The surface covered by this binder lay on a DUF4157 domain-containing protein from an unclassified Sphingobium. It took in a largely nonpolar loop near the target's N-terminus, parts of two helices, and the glutamate-bearing loop that joined them. The binder was a helical miniprotein of 69 residues.

Target sequence: MTDSPHIAYYGMGAWPLYVGFTMSPKAFKKEMKRLAVEEIPPFLGSTHANATTHFLERNGALTCIVAMQKQGKDRPFEQIAGLLAHEAVHVAQELWRNIGEREPGAEAEAYLVQMITQCCLQDALKTGRSRREVP

Starting binder: MKLDPSDPSIRSLIKEMFKINLRRLLRRAEKGEISKEEAIEIAKKRIIEFFKENFGVSPEETLEIIKSI

Co-folded model of the target and the binder:
């Protein structure tokens, strides 16, 4: 019997990949402990990092955790989206390496990055779940 | 979102994703975890469902593309 995850994960459909997102160092640390990670990495990779992608292998698939620095209430949407798109490219790059895909197709890469970005952005905007209006 | 399965780039995408999934399933078959026939059928089903659910491509269209490999 396993404890419930401290981070919500999304399966990426037919890609052998799971992606979790969190802005909470506490949730991240609890999840690393739940997964029995021997040496828990820092939540963010450097003092200047706004986001860091962490990779694990579980159950025959790559598992990624996108850790992002908590954003202020007034942080522009496009900056959050840009950060998450940047991390989504890192996730896709690691997936290709993990599965040995040396020449991923342009559309495969594009749609995978789109799916990852959308999942992470949905979670990142969770605390501001009021509808956003176009100016 | 609806993709056009007559578009060569979309056909290439479907083929690529099928090959990725099949290769991984054949490794499981090589280990004796599933049969080769099971690996092929699982890969087909997975790709058909993925493209129907996410991109509005019918199972028939996806299967035709897979069979063209």
């Amino acid at each position: 019997m396993t404890d419930s995850p401290h981070i919500a994960y999304y399966g990426m459909g037919a890609w052998p990949l799971y992606v979790g997102f969190t802005m909470s160092p506490k949730a991240f640390k609890k999840e690393m402990k739940r997964l029995a990670v021997e040496e828990i990495p820092p939540f963010l990779g450097s003092t200047h990092a706004n986001a860091t992608t962490h990779f694990l292998e579980r159950n025959g698939a790559l598992t990624c955790i996108v850790a992002m620095q908590k954003q202020g209430k007034d942080r522009p949407f496009e900056q959050i989206a840009g950060l998450l798109a940047h991390e989504a490219v890192h996730v896709a790059q690691e997936l290709w390496r993990n599965i040995g895909e040396r020449e991923p197709g342009a559309e495969a890469e594009a749609y995978l990055v789109q799916m990852i970005t959308q999942c992470c952005l949905q979670d990142a905007l969770k605390t501001g779940r009021s509808r956003r209006e176009v100016p | 979102m609806k993709l056009d399965p007559s578009d060569p780039s979309i056909r290439s995408l479907i083929k690529e994703m099928f090959k990725i999934n099949l290769r991984r399933l054949l490794r499981r078959a090589e280990k004796g975890e599933i049969s080769k026939e099971e690996a092929i059928e699982i890969a087909k089903k997975r790709i058909i469902e993925f493209f129907k659910e996410n991109f509005g491509v019918s199972p028939e269209e996806t299967l035709e593309i897979i069979k063209s490999i």

All structures and binding outcomes here were predicted by a computer model that scored the interface, and none was measured.

At the start, the binder's first helix laid Leu13 against target Glu107, Ala108 and Tyr111, Met17 against target Ala14 and Trp15, and Ile20 and Arg24 against target Ile99. Its second helix contributed Arg46, Phe50 and Phe55. A script made each candidate by swapping binder residues in the reference, meaning the best design so far, and the two were then compared.

Arg23Phe, in the first helix, was computed to be unfavorable. The arginine had only grazed target Ile99 and Glu101, and the phenylalanine found no lasting contact. Even a loosely placed positive charge may be useful beside an acidic loop. The starting design remained the reference.

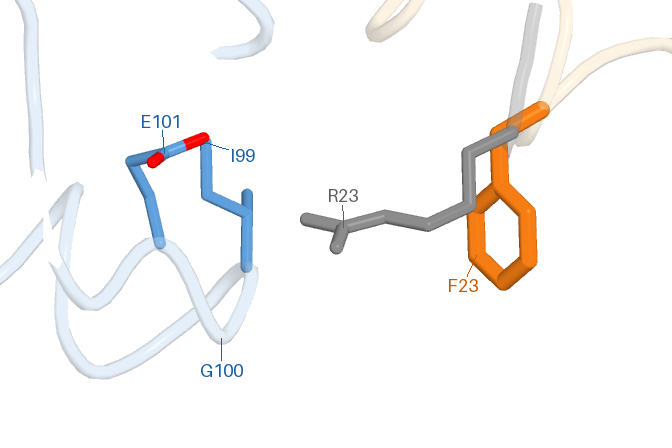
Arg23Phe near target Ile99, Gly100 and Glu101, with the old side chain in gray, the new one in orange and target residues in blue. Throughout, dashed lines are the polar contacts of just the one model drawn; the text goes by what most predictions agree on, which may be fewer bonds.

Arg23Lys, Arg24Thr and Asn54Asp together were expected to hurt, and were dropped. Binder Lys23 and Arg27 gained hydrogen bonds to the target backbone around Ile99. However, the short Thr24 lost arginine's hydrogen bond to the backbone of target Gly60 and most of its packing against target Pro16 and Ile99, while Asp54 lost a faint contact with target Met115. The losses at position 24 offered a plausible cause, though that swap was not isolated.

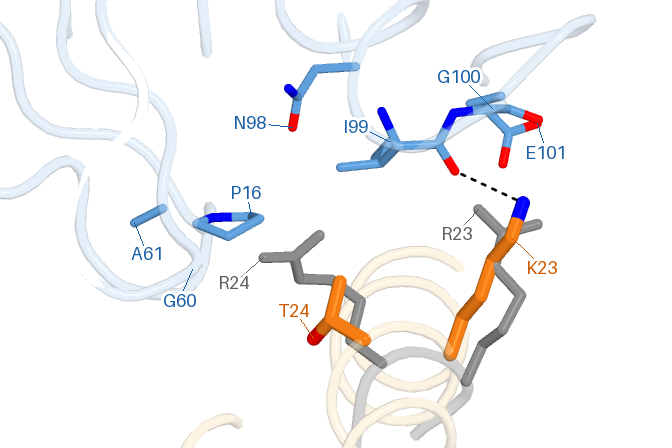
Arg24Thr and Arg23Lys among target Pro16, Gly60, Ile99, Gly100 and Glu101.

The candidate combining Leu3Met, Arg23Lys and Ile47Thr was far inferior by the score and was discarded. In the reference, binder Leu3 rested on target Tyr111, while Arg23 and Ile47 only brushed the target. The model could not place the altered binder reliably, so there were no new contacts from which to assign blame.

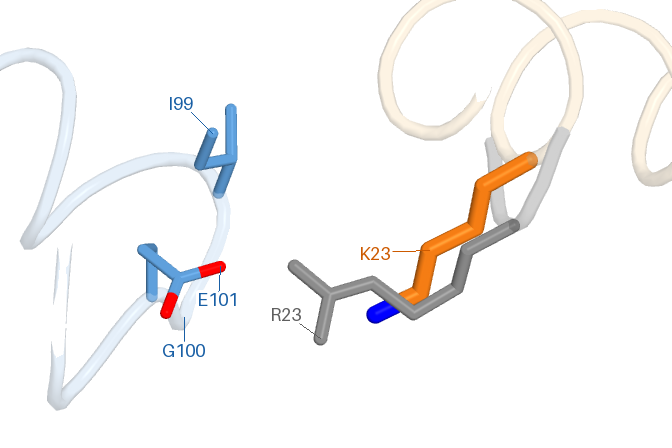
Arg23Lys beside target Ile99, Gly100 and Glu101.

For Phe55Leu, in the second helix, the predicted effect was strongly negative. Phe55 had lain against target Tyr111, and with leucine no trustworthy arrangement of the complex emerged. Leucine is nonpolar too, which suggested that the size or flat face of an aromatic ring mattered here. Phenylalanine stayed.

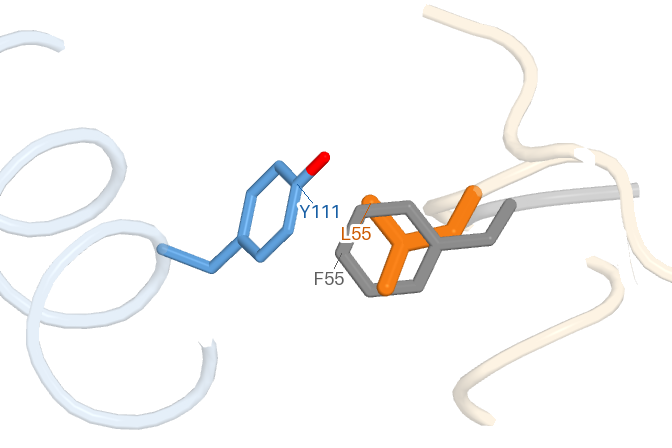
Phe55Leu next to target Tyr111.

Met17Phe was computed to be highly unfavorable and was set aside. The methionine, in the first helix, had fitted against target Ala14 and Trp15, whereas the new binder's position was uncertain. A rigid ring may have been unable to occupy a space that suited a slender, flexible chain.

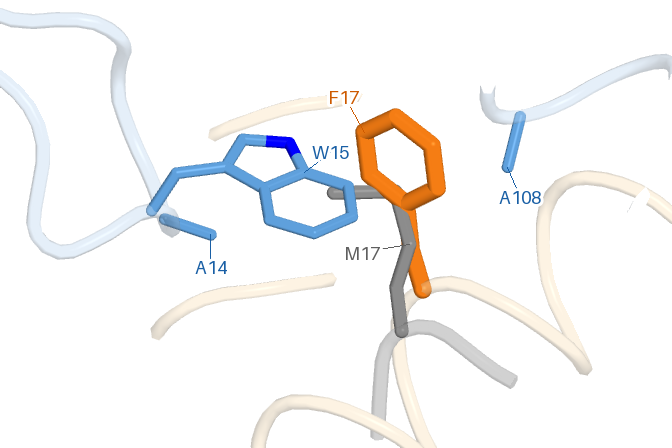
Met17Phe with target Ala14, Trp15 and Ala108.

Glu16Lys, Arg46Asp and Phe50Leu were jointly expected to hurt a great deal, so the reference stood. Binder Glu16 had touched target Pro104 and hydrogen-bonded to the backbone of target Gly105, despite the like charge of target Glu101 nearby. Arg46 had leaned on target Ala14, and Phe50 had covered target Gly13, Ala14, Trp15 and Met115. The candidate could not be positioned with confidence, so any relief of charge repulsion was presumably outweighed by disturbing these contacts.

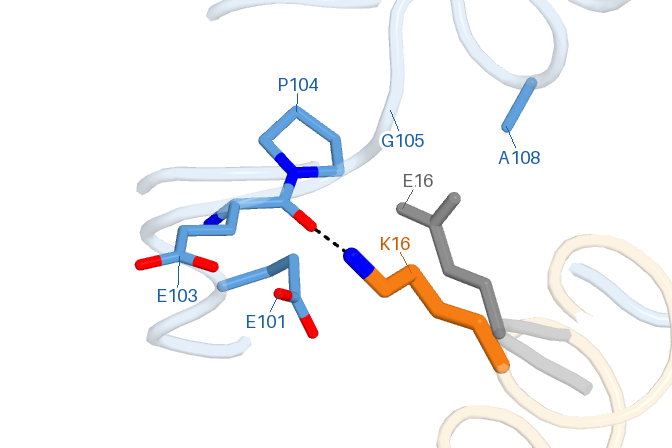
Glu16Lys near target Glu101, Glu103, Pro104 and Gly105.

Phe55Trp left the score essentially unchanged and was not adopted. Tryptophan lay against target Tyr111 as phenylalanine had. Taken with the leucine result, this suggested that an aromatic ring was needed but that a larger one added nothing.

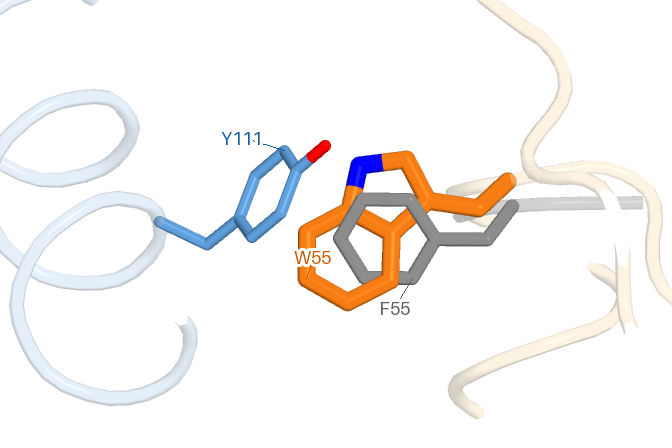
Phe55Trp next to target Tyr111.

Arg24Tyr, in the first helix, was computed to be favorable, and this candidate became the reference. Tyrosine kept both the packing against target Pro16 and Ile99 and the hydrogen bond to the backbone of target Gly60. Its ring may have suited those nonpolar neighbors better than a flexible, charged chain. Binder Glu16 also moved away from target Glu101, trading its backbone hydrogen bond with target Gly105 for one with target Glu107, while binder Met17 lost its packing against target Ala14.

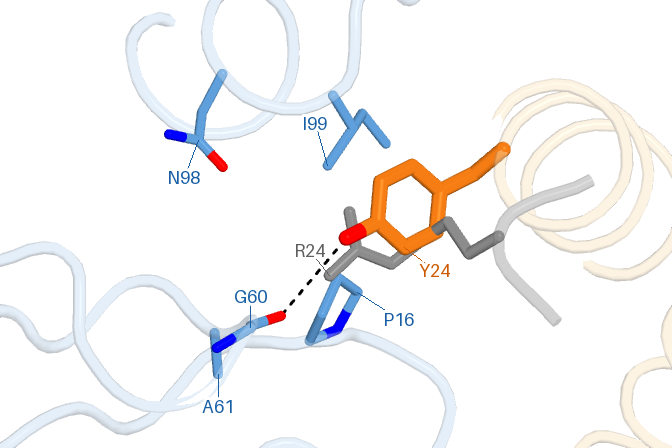
Arg24Tyr among target Pro16, Gly60, Ala61, Asn98 and Ile99.

The predicted effect of Pro5Leu, in the binder's opening loop, was neutral, and proline was retained. Neither residue held a contact with the target. Small gains appeared elsewhere, including a hydrogen bond from binder Arg27 to the backbone of target Gly100, but they brought no clear advantage.

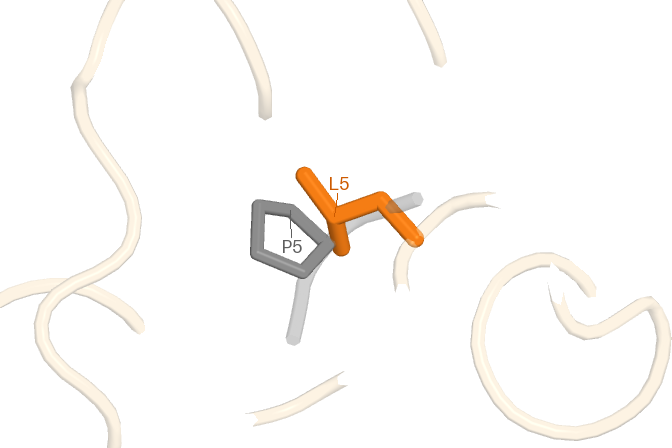
Pro5Leu, with no target residue close enough to be drawn.

Phe51Met, in the second helix, was superior by the score and was carried forward with Tyr24. Neither side chain made steady contact with the target, so the contacts did not explain the gain. An adjustment of the binder's own packing was one possibility.

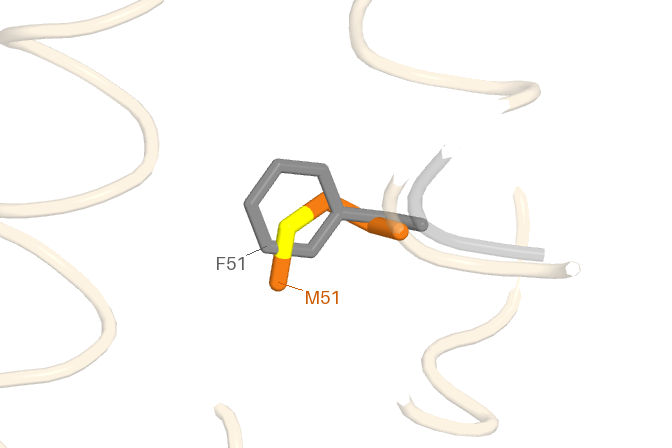
Phe51Met, with no target residue within drawing distance.

Together, Ser12Gln, Ile20Tyr and Phe50Leu had a strongly negative predicted effect and were rejected. In this reference, Ser12 touched target Glu107, Ile20 nestled among target Trp15, Trp96, Glu101 and Pro104, and Phe50 covered target Gly13, Ala14 and Met115. The candidate gave no dependable complex. Crowding at position 20 or loss of the ring at position 50 could have been responsible, but the swaps were not separated.

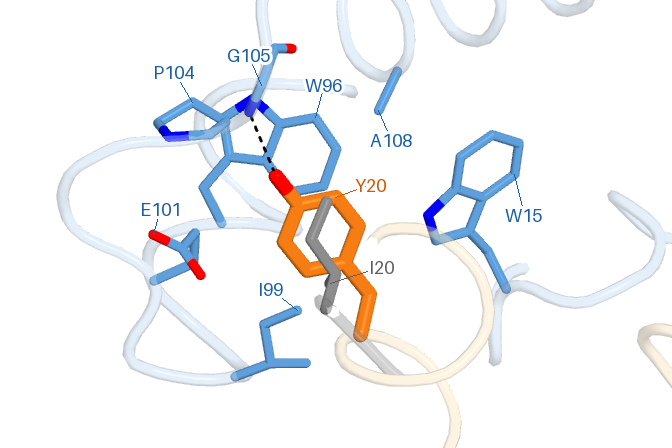
Ile20Tyr amid target Trp15, Trp96, Ile99, Glu101 and Pro104.

Ser9Gln, in the first helix, was expected neither to help nor to hurt. The longer glutamine settled against target Glu107, which serine had only skimmed. Added contact between flexible polar groups may be worth little, since both interact well with water. Serine was kept.

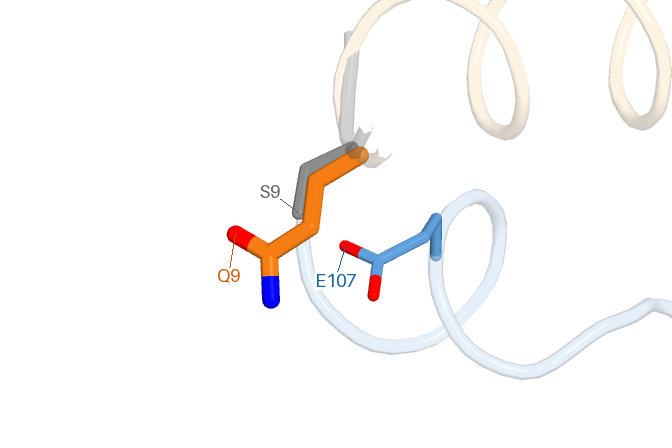
Ser9Gln beside target Glu107.

Pro59Glu scored about level with the reference and was not taken up. This position in the third helix made no lasting contact with the target as either residue, which fitted the lack of change.

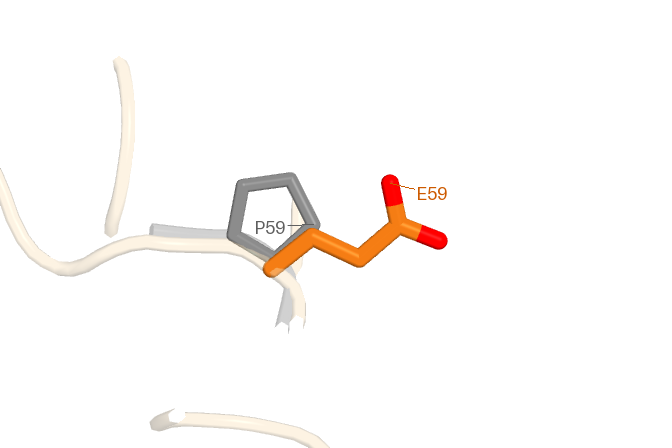
Pro59Glu, with no target residue near enough to show.

The combination of Asn21Leu, Asn54Glu and Ile66Met was computed to be neutral, leaving the reference in place. Leu21 pressed against target Trp15, which asparagine had scarcely reached. Glu54 gave up a light touch on target Met115, and position 66, in the third helix, stayed out of contact. The swaps may each have mattered little, or their effects may have cancelled.

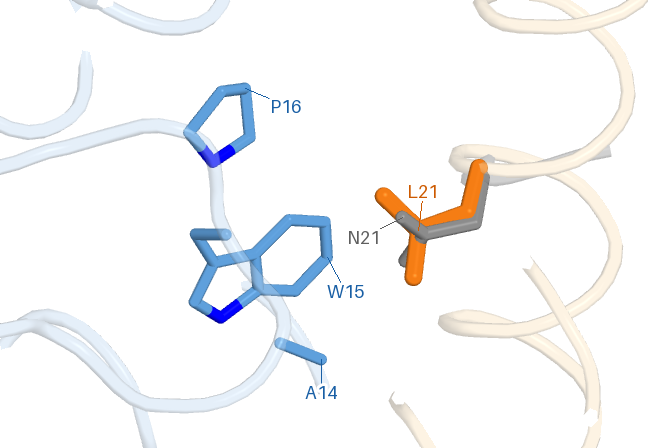
Asn21Leu by target Ala14, Trp15 and Pro16.

Asn21Leu with Glu37Ala and Ile47Val was expected to help, and all three entered the reference. Leu21 now lay against both Ala14 and Trp15 of the target, a sensible match of nonpolar surfaces, and binder Arg46 gained a hydrogen bond to the backbone of target Ala14. Ala37 and Val47, in the second helix, had no steady target contact. Because Leu21 had also appeared in a neutral candidate, the gain could be credited only to the combination.

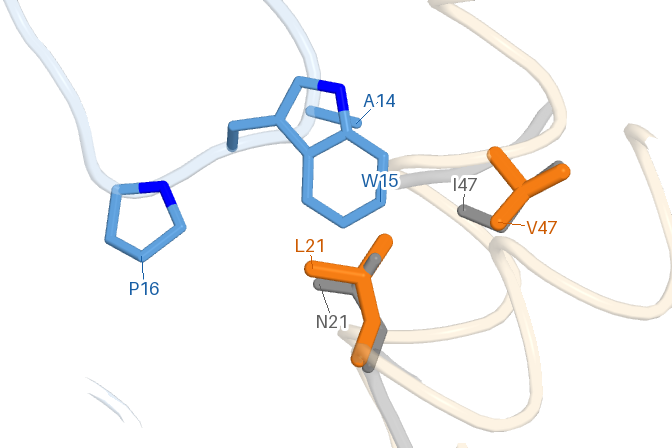
Asn21Leu and Ile47Val by target Ala14, Trp15 and Pro16.

A candidate carrying Ile10Tyr, Glu16Asn and Phe50Met was far inferior by the score and went no further. Tyr10 lost isoleucine's contact with target Tyr111, and Asn16 lost glutamate's hydrogen bonds to the backbone of target Glu107 and Ala108. Met50 kept the same partners as phenylalanine. Binder Leu3 shifted from target Tyr111 to Gln114, and binder Arg23 and Arg46 lost hydrogen bonds to the target backbone. This pattern pointed toward positions 10 and 16 without clearing position 50.

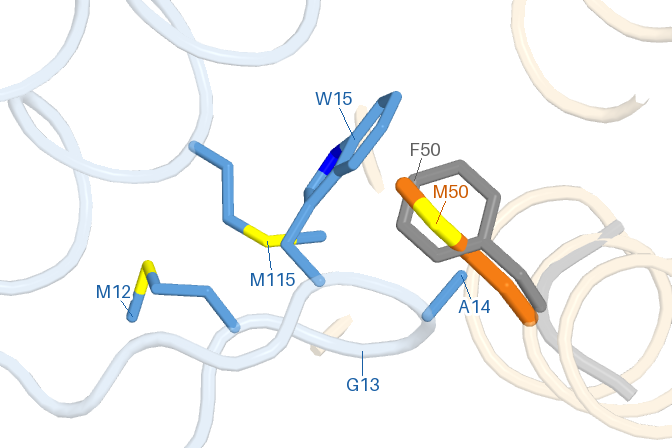
Phe50Met with target Met12, Gly13, Ala14, Trp15 and Met115.

Asn54Glu alone made no appreciable difference to the prediction, and asparagine stayed. Both side chains merely brushed target Met115, suggesting a position at the rim of the interface that could tolerate a charge.

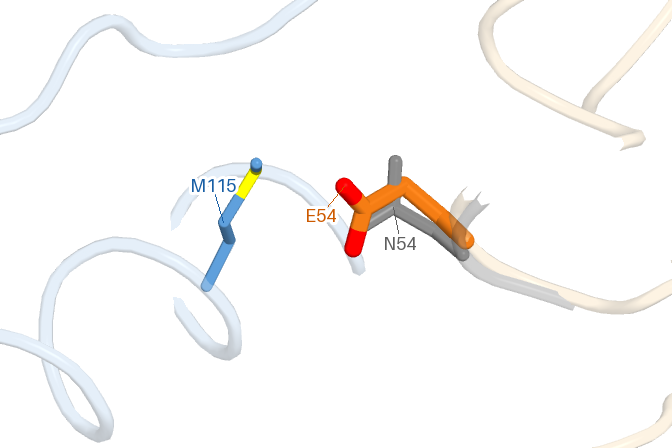
Asn54Glu beside target Met115.

The best design overall carried Asn21Leu, Arg24Tyr, Glu37Ala, Ile47Val and Phe51Met. It was far superior to the starting binder by the score, and its interface was predicted with confidence.

Final binder: MKLDPSDPSIRSLIKEMFKILLRYLLRRAEKGEISKAEAIEIAKKRVIEFMKENFGVSPEETLEIIKSI

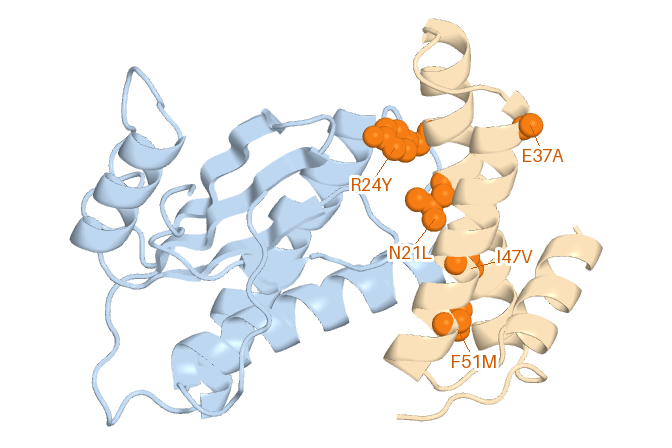
The whole final complex, with the target in pale blue, the binder in pale orange and side chains that differ from the start as orange spheres.

For this target, the predictions favored a first helix with a closely fitted nonpolar face. Binder Ile10 and Leu13 met target Tyr111, supported by Leu3 from the opening loop, while a flexible Met17, a compact Ile20 and Leu21 gathered around target Trp15. Aromatic rings flanked this face: Tyr24 lay on target Pro16 and Ile99 and hydrogen-bonded to target Gly60, Phe50 covered target Gly13, Ala14 and Met115, and either phenylalanine or tryptophan at position 55 met target Tyr111.

The favored polar contacts went mostly to the target's backbone, from binder Glu16 to target Glu107 and Ala108, from Arg27 to target Ile99 and Gly100, and from Arg46 to target Ala14. Binder Arg23 matched the acidic loop, forming a salt bridge with target Glu101 and a hydrogen bond to the backbone of target Glu103.

Single swaps argued against phenylalanine at binder positions 17 and 23 and against leucine at position 55. Combinations that replaced Ile10, Glu16, Ile20 or Phe50, or shortened residue 24, were also computed to be unfavorable, as was the joint change at positions 3, 23 and 47, though individual blame remained uncertain. The single swaps at positions 5, 9, 54 and 59 made little predicted difference, yet the computed gain from Met51 showed that a residue could matter without steadily touching the target.